Designing a nanobody against the bacterial chaperone Skp

The nanobody covers a helical surface of the outer membrane chaperone Skp, where hydrophobic side chains lie among charged and polar ones. All structures and binding effects described here come from prediction, not laboratory testing.

Target sequence: MKKTLLLSFLASAVAMASAKAETLPSPIIGVVEQATLDNSAAFKSIIDQIEKKRAEVQKEMTTIENDLKAQDKQLTEEQKKLSEKDFAVKRAAFEKRVHDAQEKIEIRRAQMELAVEEAKKKVYEAFLKVAEEVKKETGATLLMYKETIITADKSVDLTNQVKTKLDQALPTVTVVYKSEAEVKKQLMQQQPQQ

Starting nanobody: QVQLQESGGGLVQAGGSLRLSCAASGSFIFLNVIGWYRQAPGKQRELLASILMSVIINYADSVKDRFTISRDNAKNTVYLQINSLKPEDTAVYYCNSRLPGSGVSRDDYWGQGTQVTVSS

Predicted starting complex, target first:
């Protein structure tokens, strides 16, 4: 008696919805931790490559530092020996070398940053592919980041499956460093025209 | 992501000295400009000194005879030696990190500050 009334009431509600628009299927939701990206083998390989490159750039910077220190010392000694006019020429040349060093530091800083961002983009693209595969394999129709949800049962948590497939599909990513010219061009494209 | 932590502040008598430290971390922090600023009560924050690498150094005129900035690249730590302290030097001292400049600033990061109090 109560079940028959509920079926009649539900049938009327479904019929009204069906008369106006298609009924969407009930969602089958899986969840994945967003931290999967940072914990991936590919992301760890990015970190390892960055540390090696950092050491190389630090050595280059030390060479620039020593050169500027030597030139500054020479300029200080020449100030005692040169006319005000001749010293001003030498000081202007040194200031240009300092400016050129600052520009190289800016290029190296951008070069490293752009390389990391491109490498992270590859990890994210692989993550999206793997997430789609896991969604299809499990019969889920929707995946959400676990971080956007208060709680979810372990039975709908697909984090380990996605991480395992991501590590299999992309165990490493090569961090590619663009040339100074390419980096300078890219920086000009990102800046407002003035 | 850049993180900065100041230390070395405290109470000191006029004529004394302190060494402030800025421990810096983050991707590529060794390529950033590190600056020391201070803000006294009721005043605007002012730049005192900045350093790029260990050798490209600038000082505000008001402090260049008493303050010395230096950098230990191995520790990613920038120091400010502050000597011949005056009651007017009482302030919160901040370190700051910014990208080396062609004139376009992309990010500024600030530490929490360290209090320096100079008694007469």
């Amino acid at each position: 008696m109560k079940k028959t009334l509920l079926l009649s009431f539900l049938a009327s509600a479904v019929a009204m919805a069906s008369a106006k628009a298609e009924t969407l299927p009930s969602p089958i939701i899986g969840v994945v931790e967003q931290a999967t990206l940072d914990n991936s083998a590919a992301f760890k390989s990015i970190i390892d490559q960055i540390e090696k490159k950092r050491a190389e750039v630090q050595k280059e910077m030390t060479t620039i530092e020593n050169d500027l220190k030597a030139q500054d010392k020479q300029l200080t000694e020449e100030q005692k020996k040169l006319s005000e006019k001749d010293f001003a020429v030498k000081r202007a040349a040194f200031e240009k070398r300092v400016h050129d060093a600052q520009e190289k530091i800016e290029i190296r800083r951008a070069q490293m940053e752009l390389a990391v961002e491109e490498a992270k983009k590859k990890v994210y693209e692989a993550f999206l592919k793997v997430a789609e595969e896991v969604k299809k394999e499990t019969g889920a129709t929707l995946l959400m980041y676990k971080e956007t949800i208060i709680t979810a049962d372990k039975s709908v948590d697909l984090t380990n499956q996605v991480k395992t497939k991501l590590d299999q599909a992309l165990p490493t990513v090569t961090v590619v460093y663009k040339s100074e010219a390419e980096v300078k061009k890219q920086l000009m494209q990102q800046q407002p025209q003035q | 992501q850049v993180q900065l932590q100041e230390s070395g502040g405290g109470l000191v008598q006029a004529g004394g000295s302190l060494r402030l430290s800025c421990a810096a971390s983050g991707s590529f922090i060794f390529l950033n400009v590190i600056g020391w600023y201070r803000q006294a009560p009721g005043k605007q924050r002012e730049l005192l000194a900045s350093i790029l690498m260990s050798v490209i150094i600038n000082y505000a005129d008001s402090v260049k005879d008493r303050f010395t900035i230096s950098r230990d690249n191995a520790k990613n730590t920038v120091y400010l030696q502050i000597n011949s302290l005056k009651p007017e030097d009482t302030a919160v001292y901040y370190c700051n990190s910014r990208l080396p400049g062609s004139g376009v600033s992309r990010d500024d990061y600030w530490g929490q500050g360290t209090q320096v109090t100079v008694s007469s």

Numbering runs sequentially along each chain, without an antibody scheme. Substituted residues are the binder's, and the partners they contact are Skp's. Each design modifies, and is compared with, the incumbent: the best so far.

Problem. Binder Asn32 in CDR1 hydrogen-bonds to Skp's Arg109, and Leu99 in CDR3 packs against that arginine. How does N32D/L99Y fare?

Solution. It is predicted to bind far worse. No reliable pose emerges, so contacts cannot explain why, and neither substitution can be blamed alone.

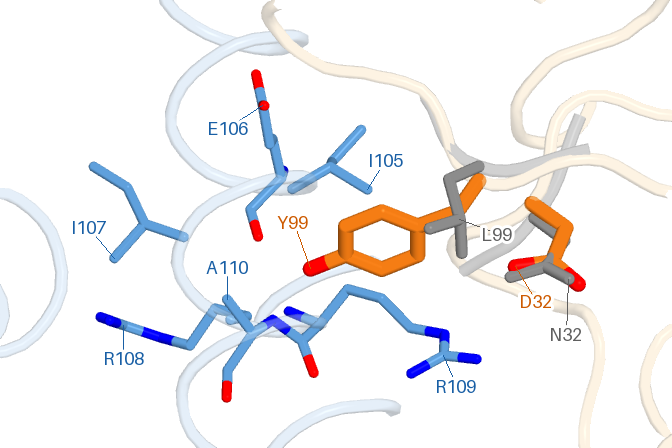
N32D/L99Y overlaid on the earlier pose near Arg109, with old side chains gray, new ones orange and target residues blue. Dashes in these pictures mark polar contacts in a single prediction; the text counts only contacts that most of the models share.

Problem. Leu52 in CDR2 rests on Ile105, and Leu99 on Arg109. What does L52F/L99N do?

Solution. It is predicted to be very damaging, and the binder's placement becomes uncertain. Phenylalanine may crowd Ile105, while asparagine offers less packing surface.

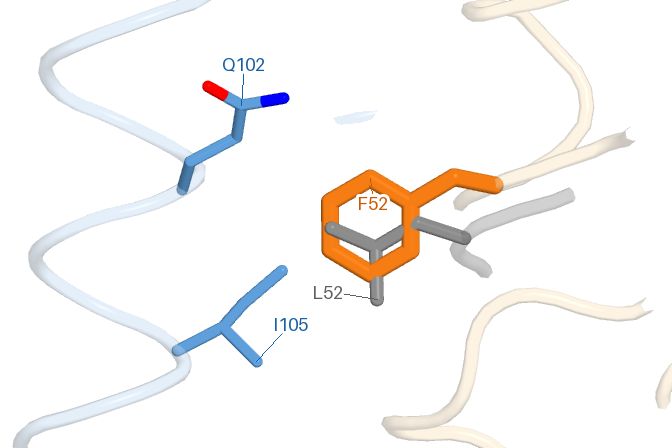
L52F beside Skp's Gln102 and Ile105.

Problem. In CDR1, Phe30 covers Arg54, Val57 and Gln58, while Leu31 touches Val57, Met61, Ile105, Arg108 and Arg109. What follows from F30I/L31G?

Solution. The design comes out behind in the prediction. The pose shifts, Ile30 meets Met61, and Gly31 only grazes Skp. Removing leucine's side chain probably leaves a hydrophobic patch unfilled.

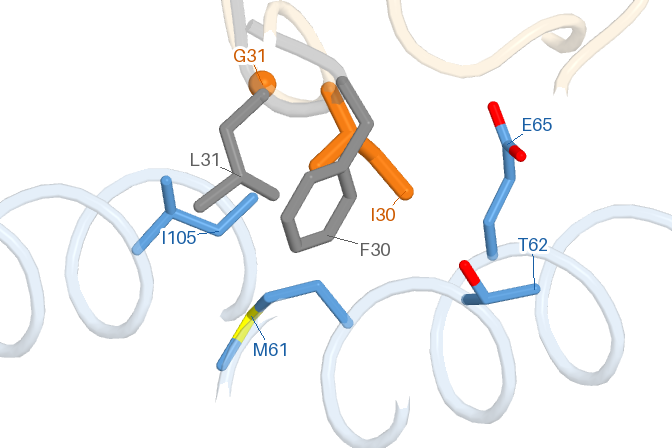
F30I/L31G near Skp's Met61 and Ile105, with the old binder overlaid on the new pose.

Problem. Val55 in CDR2 lies against Glu65 and Lys69, and Ser102 in CDR3 brushes Glu106. How does V55R/S102D compare?

Solution. It is far inferior by the score and lacks a dependable pose. Repulsion is plausible, with arginine near Lys69 and aspartate near Glu106.

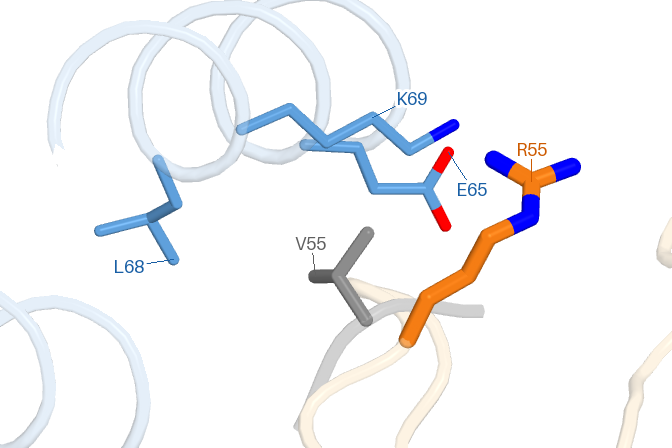
V55R overlaid on the earlier pose beside Skp's Glu65, Leu68 and Lys69.

Problem. In CDR2, Ser54 hydrogen-bonds to Glu65 through backbone and side chain, and Ile56 touches Gln102. What is the effect of S54T/I56L?

Solution. The pair is predicted to be advantageous and becomes the incumbent. Thr54 keeps both bonds and also packs against Glu65, presumably through its extra methyl group. Leu56 still meets Gln102, and either substitution could contribute.

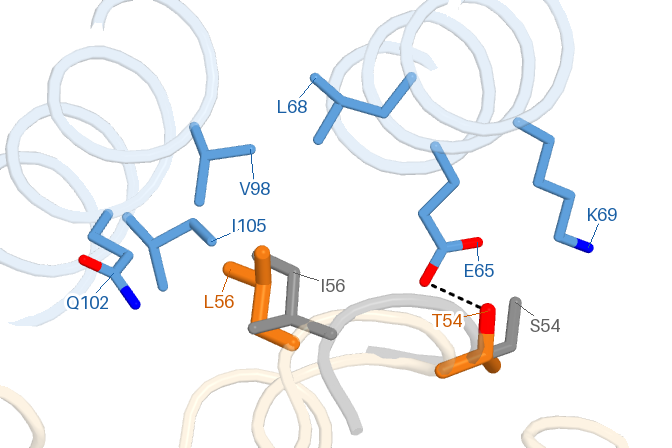
S54T/I56L with Skp's Glu65, Val98 and Gln102.

Problem. Thr54 bonds to Glu65. In CDR3, Pro100 lies on Ile105, Glu106 and Arg109, while Gly103 has no lasting partner. What about T54I/P100E/G103M?

Solution. The complex is predicted to be greatly destabilized, with no trustworthy pose. Isoleucine lacks threonine's hydroxyl, and glutamate brings like charge toward Glu106, so either could be costly.

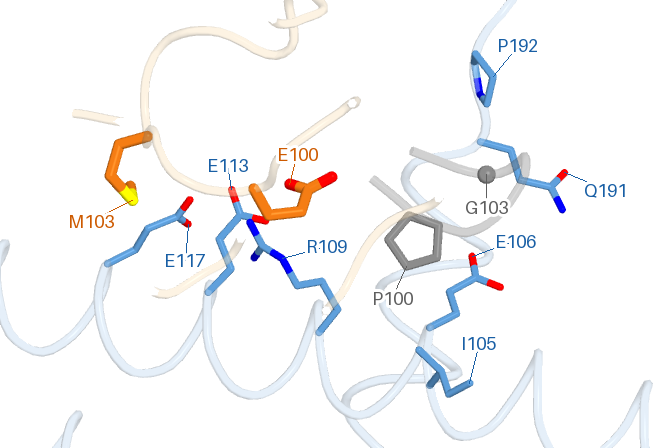
P100E/G103M overlaid on the earlier pose near Skp's Ile105, Glu106 and Arg109.

Problem. Val55 now touches Lys69, and Ser102 skims Glu106. Where does V55Y/S102G land?

Solution. It falls far behind in the prediction. The binder docks differently, with Tyr55 on Asp72, Leu75 and Phe87, and Gly102 just reaching Gln191. The ring may be too large for valine's original spot.

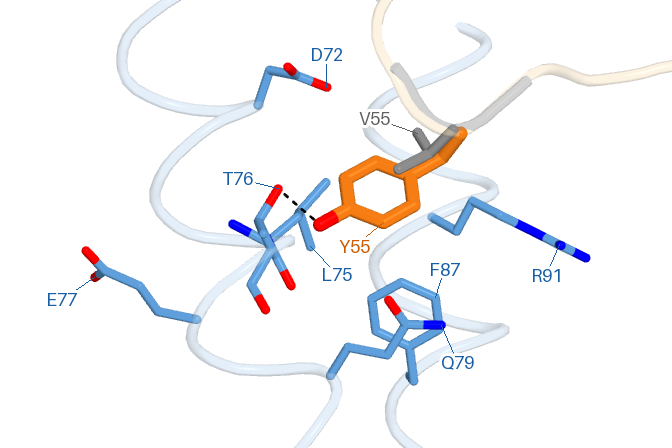
V55Y near Skp's Asp72, Leu75 and Phe87, with the old binder overlaid on the new pose.

Problem. Ile34 in CDR1 has no steady contact, and Leu99 packs against Arg109. How does I34M/L99Y perform?

Solution. It is predicted to bind better and takes over as incumbent. Tyr99 spans Arg109, Ala110 and Glu113, hydrogen-bonding to Glu113 and the Ala110 backbone, while Met34 stays off the target. A ring with a polar tip seems to suit this charged stretch, despite the earlier result with N32D/L99Y.

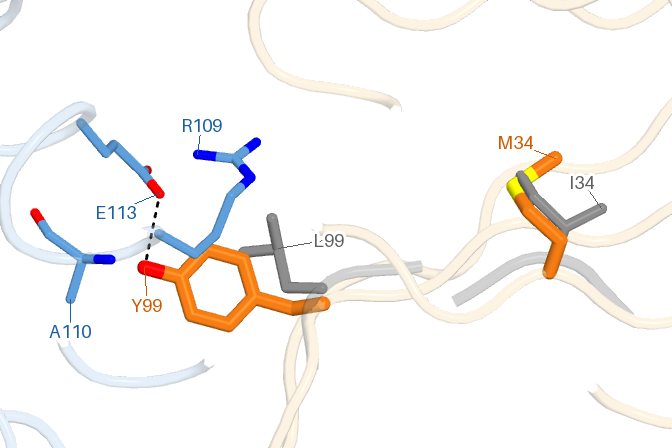
I34M/L99Y with Skp's Arg109, Ala110 and Glu113.

Problem. Leu31 sits among Val57, Met61, Ile105, Arg108 and Arg109, and Leu56 touches Gln102. What does L31W/L56T bring?

Solution. Predicted binding is much worse, and no pose is convincing. Tryptophan may overfill leucine's niche, although the shorter, polar Thr56 could share responsibility.

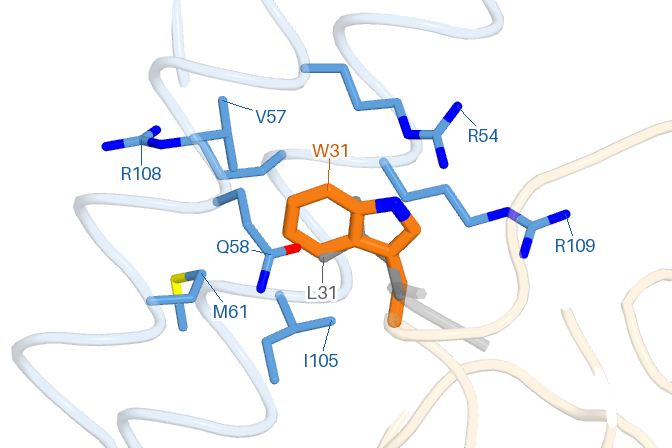
L31W amid Skp's Val57, Met61, Ile105 and Arg109.

Problem. Leu31 occupies that same niche, and binder Arg106 in CDR3 forms a salt bridge with Glu113. How does L31Y/R106Y fare?

Solution. By the score it is greatly inferior, with its placement unresolved. Tyr106 cannot form the salt bridge. Together with the glycine and tryptophan designs, this suggests that position 31 needs a medium-sized side chain, though none isolates it.

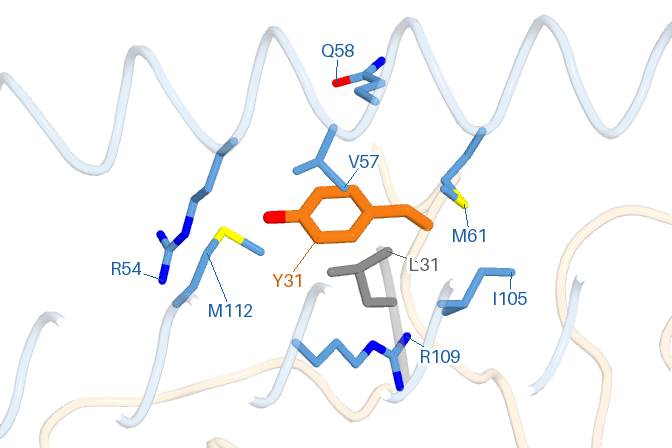
L31Y amid Skp's Val57, Met61, Ile105 and Arg109.

Problem. Thr54 bonds to Glu65, Leu56 meets Gln102, and neighbouring binder Ile57 lacks a steady partner. What happens with T54R/L56I/I57T?

Solution. The prediction puts it behind the incumbent. In a different pose, binder Arg54 forms a salt bridge with Asp72, and Ile56 meets Phe94 and Glu95. Arginine may be too long to reproduce threonine's fit against Glu65.

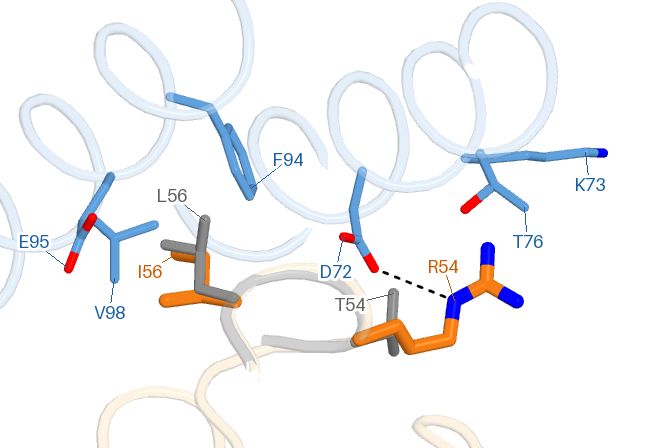
T54R/L56I near Skp's Asp72, Phe94 and Glu95, with the old binder overlaid on the new pose.

Problem. Phe28 in CDR1 contacts Ile50, Arg54, Arg109 and Met112, and Leu52 contacts Ile105. What does F28Y/L52W do?

Solution. It is predicted to destabilize the complex severely, and no credible pose appears. Both side chains grow, so crowding is possible, as is an unsatisfied tyrosine hydroxyl.

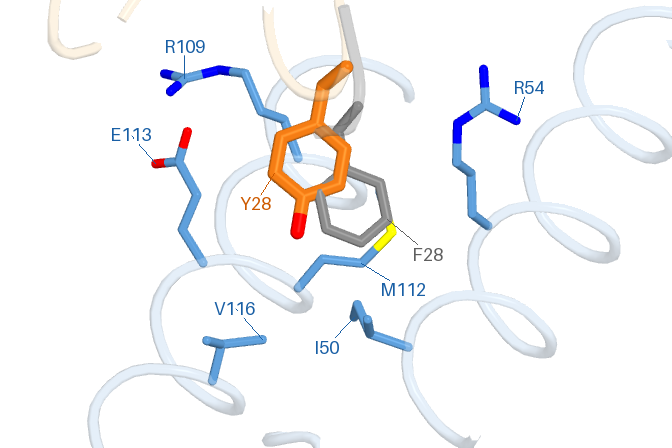
F28Y beside Skp's Ile50, Arg54, Arg109 and Met112.

Problem. Thr54 engages Glu65, Leu56 touches Gln102, and Tyr99 reaches Arg109, Ala110 and Glu113. How does T54S/L56I/Y99L compare?

Solution. It is predicted to bind much worse. Ser54 keeps its bonds but loses the packing, Ile56 touches Val98 and Gln102, and Leu99 retains only Arg109. This is the starting sequence plus I34M, so Met34 alone evidently cannot sustain the gains.

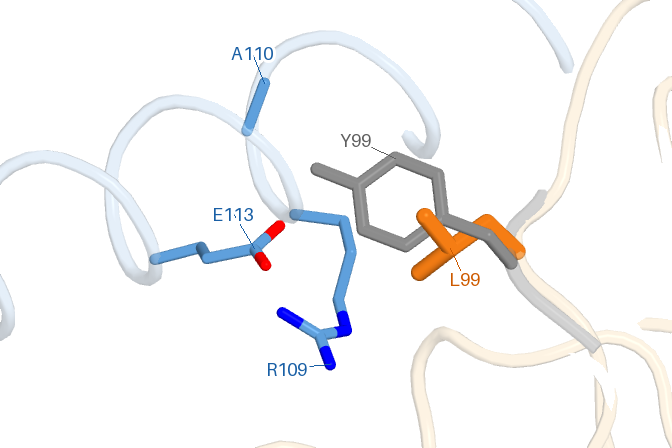
Y99L with Skp's Arg109, Ala110 and Glu113.

Problem. Pro100 rests on Ile105, Glu106 and Arg109, while Gly101 and Ser102 graze Glu106. What follows from P100Q/G101K/S102H?

Solution. The trio is predicted to be highly damaging. Gln100 keeps only Glu106, Lys101 hardly reaches Glu113 and Glu117, and binder Tyr99 loses Ala110, although His102 hydrogen-bonds to Glu117. Proline and glycine may help shape this loop for packing.

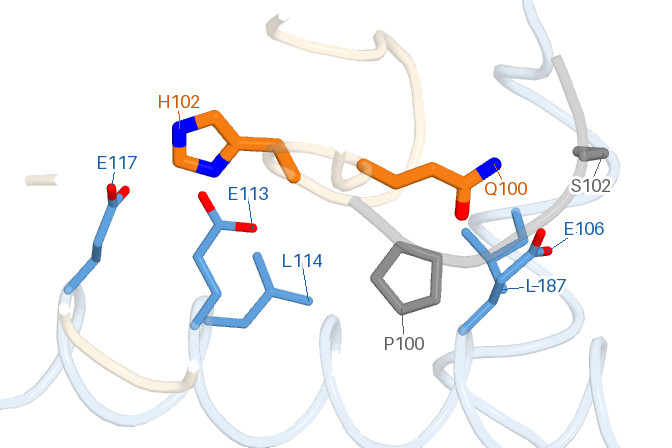
P100Q/S102H near Skp's Glu106, Glu113 and Glu117, with the old binder overlaid on the new pose.

Problem. Asn32 hydrogen-bonds to Arg109, while binder Ser27 in CDR1 and Asp108 in CDR3 have no steady contacts. What is the effect of S27D/N32D/D108N?

Solution. It comes out ahead in the prediction and is the new incumbent. Asp32 forms a salt bridge with Arg109, a plausible source of the gain, while Asp27 and Asn108 remain unengaged. Binder Tyr99 trades Ala110 for Glu106, and binder Phe28 trades Ile50 for Glu113. Asp32 and Tyr99 fared badly together in the starting sequence, so their value apparently depends on the other substitutions.

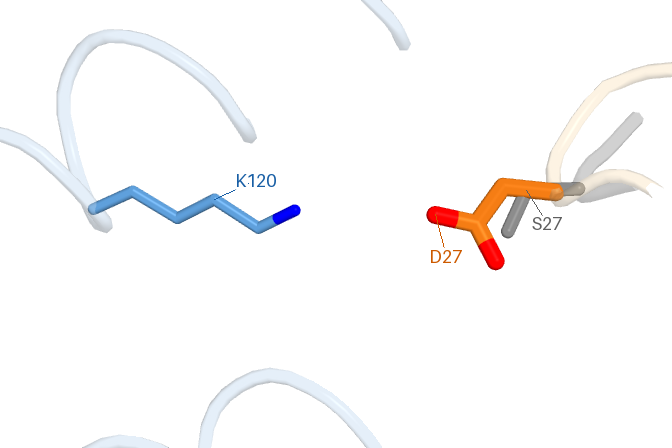
S27D near Skp's Lys120.

Problem. Gly101 brushes Glu106, and Asp107 in CDR3 forms a salt bridge with Arg109 while lying near the like-charged Glu113. How does G101Y/D107Q perform?

Solution. It is far inferior by the score. Tyr101 reaches Leu187, but Gln107 has no steady partner and binder Tyr99 loses Glu106. The salt bridge may be worth more than relief from repulsion.

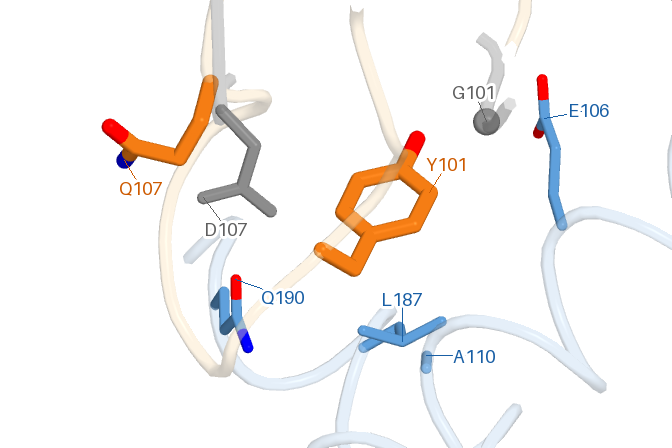
G101Y/D107Q near Skp's Glu106, Ala110 and Leu187, with the old binder overlaid on the new pose.

Problem. Phe30 covers Arg54, Val57, Gln58 and Met112, and Leu52 touches Ile105. Where does F30W/L52F land?

Solution. Predicted binding is far worse. Trp30 adds Met61 and Phe52 adds Gln102, but binder Leu31 loses Val57 and Arg108, and Thr54 stops packing against Glu65. The larger rings probably displace well-seated neighbours.

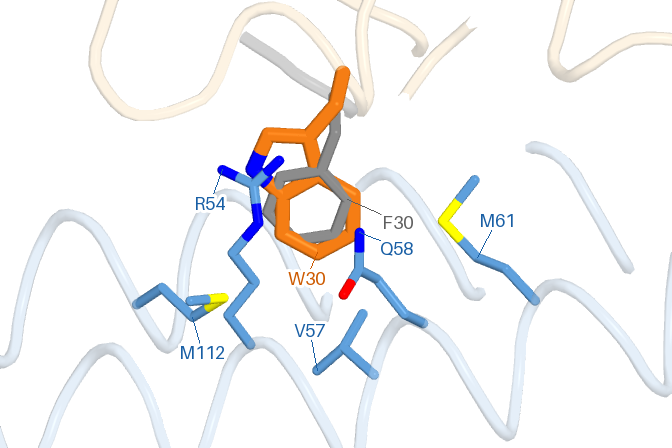
F30W with Skp's Arg54, Val57, Gln58, Met61 and Met112.

The best design carries S27D/N32D/I34M/S54T/I56L/L99Y/D108N. It is predicted to bind far better than the start, with a confidently modelled interface.

Final nanobody: QVQLQESGGGLVQAGGSLRLSCAASGDFIFLDVMGWYRQAPGKQRELLASILMTVLINYADSVKDRFTISRDNAKNTVYLQINSLKPEDTAVYYCNSRYPGSGVSRDNYWGQGTQVTVSS

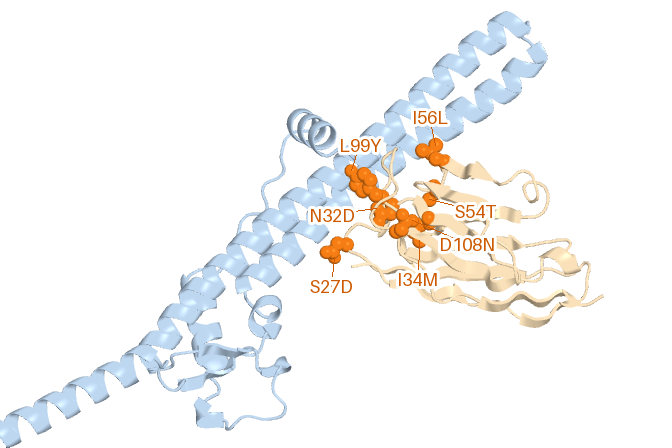
The final complex, with Skp pale blue, the binder pale orange and side chains that differ from the start as orange spheres.

Against Skp, the predictions favor a closely fitted hydrophobic centre: binder Phe28, Phe30, Leu31, Leu52, Met53 and Pro100 over the target's Val57, Met61, Ile105, Met112 and Val116. They favor a small hydroxyl-bearing residue at binder position 54, preferably threonine, for Skp's Glu65, followed by compact aliphatic residues at 55 and 56. On the charged stretch, they favor binder Asp32 and Asp107 around Skp's Arg109, binder Tyr99 across Arg109 and Glu106, and binder Arg106 facing Glu113.

They disfavor larger aromatics at binder positions 28, 30, 31, 52 and 55, glycine at 31, arginine at 54 or 55, replacing Pro100 or Gly101, and removing the salt bridges. Because every design combines substitutions, these preferences remain inferences about individual positions.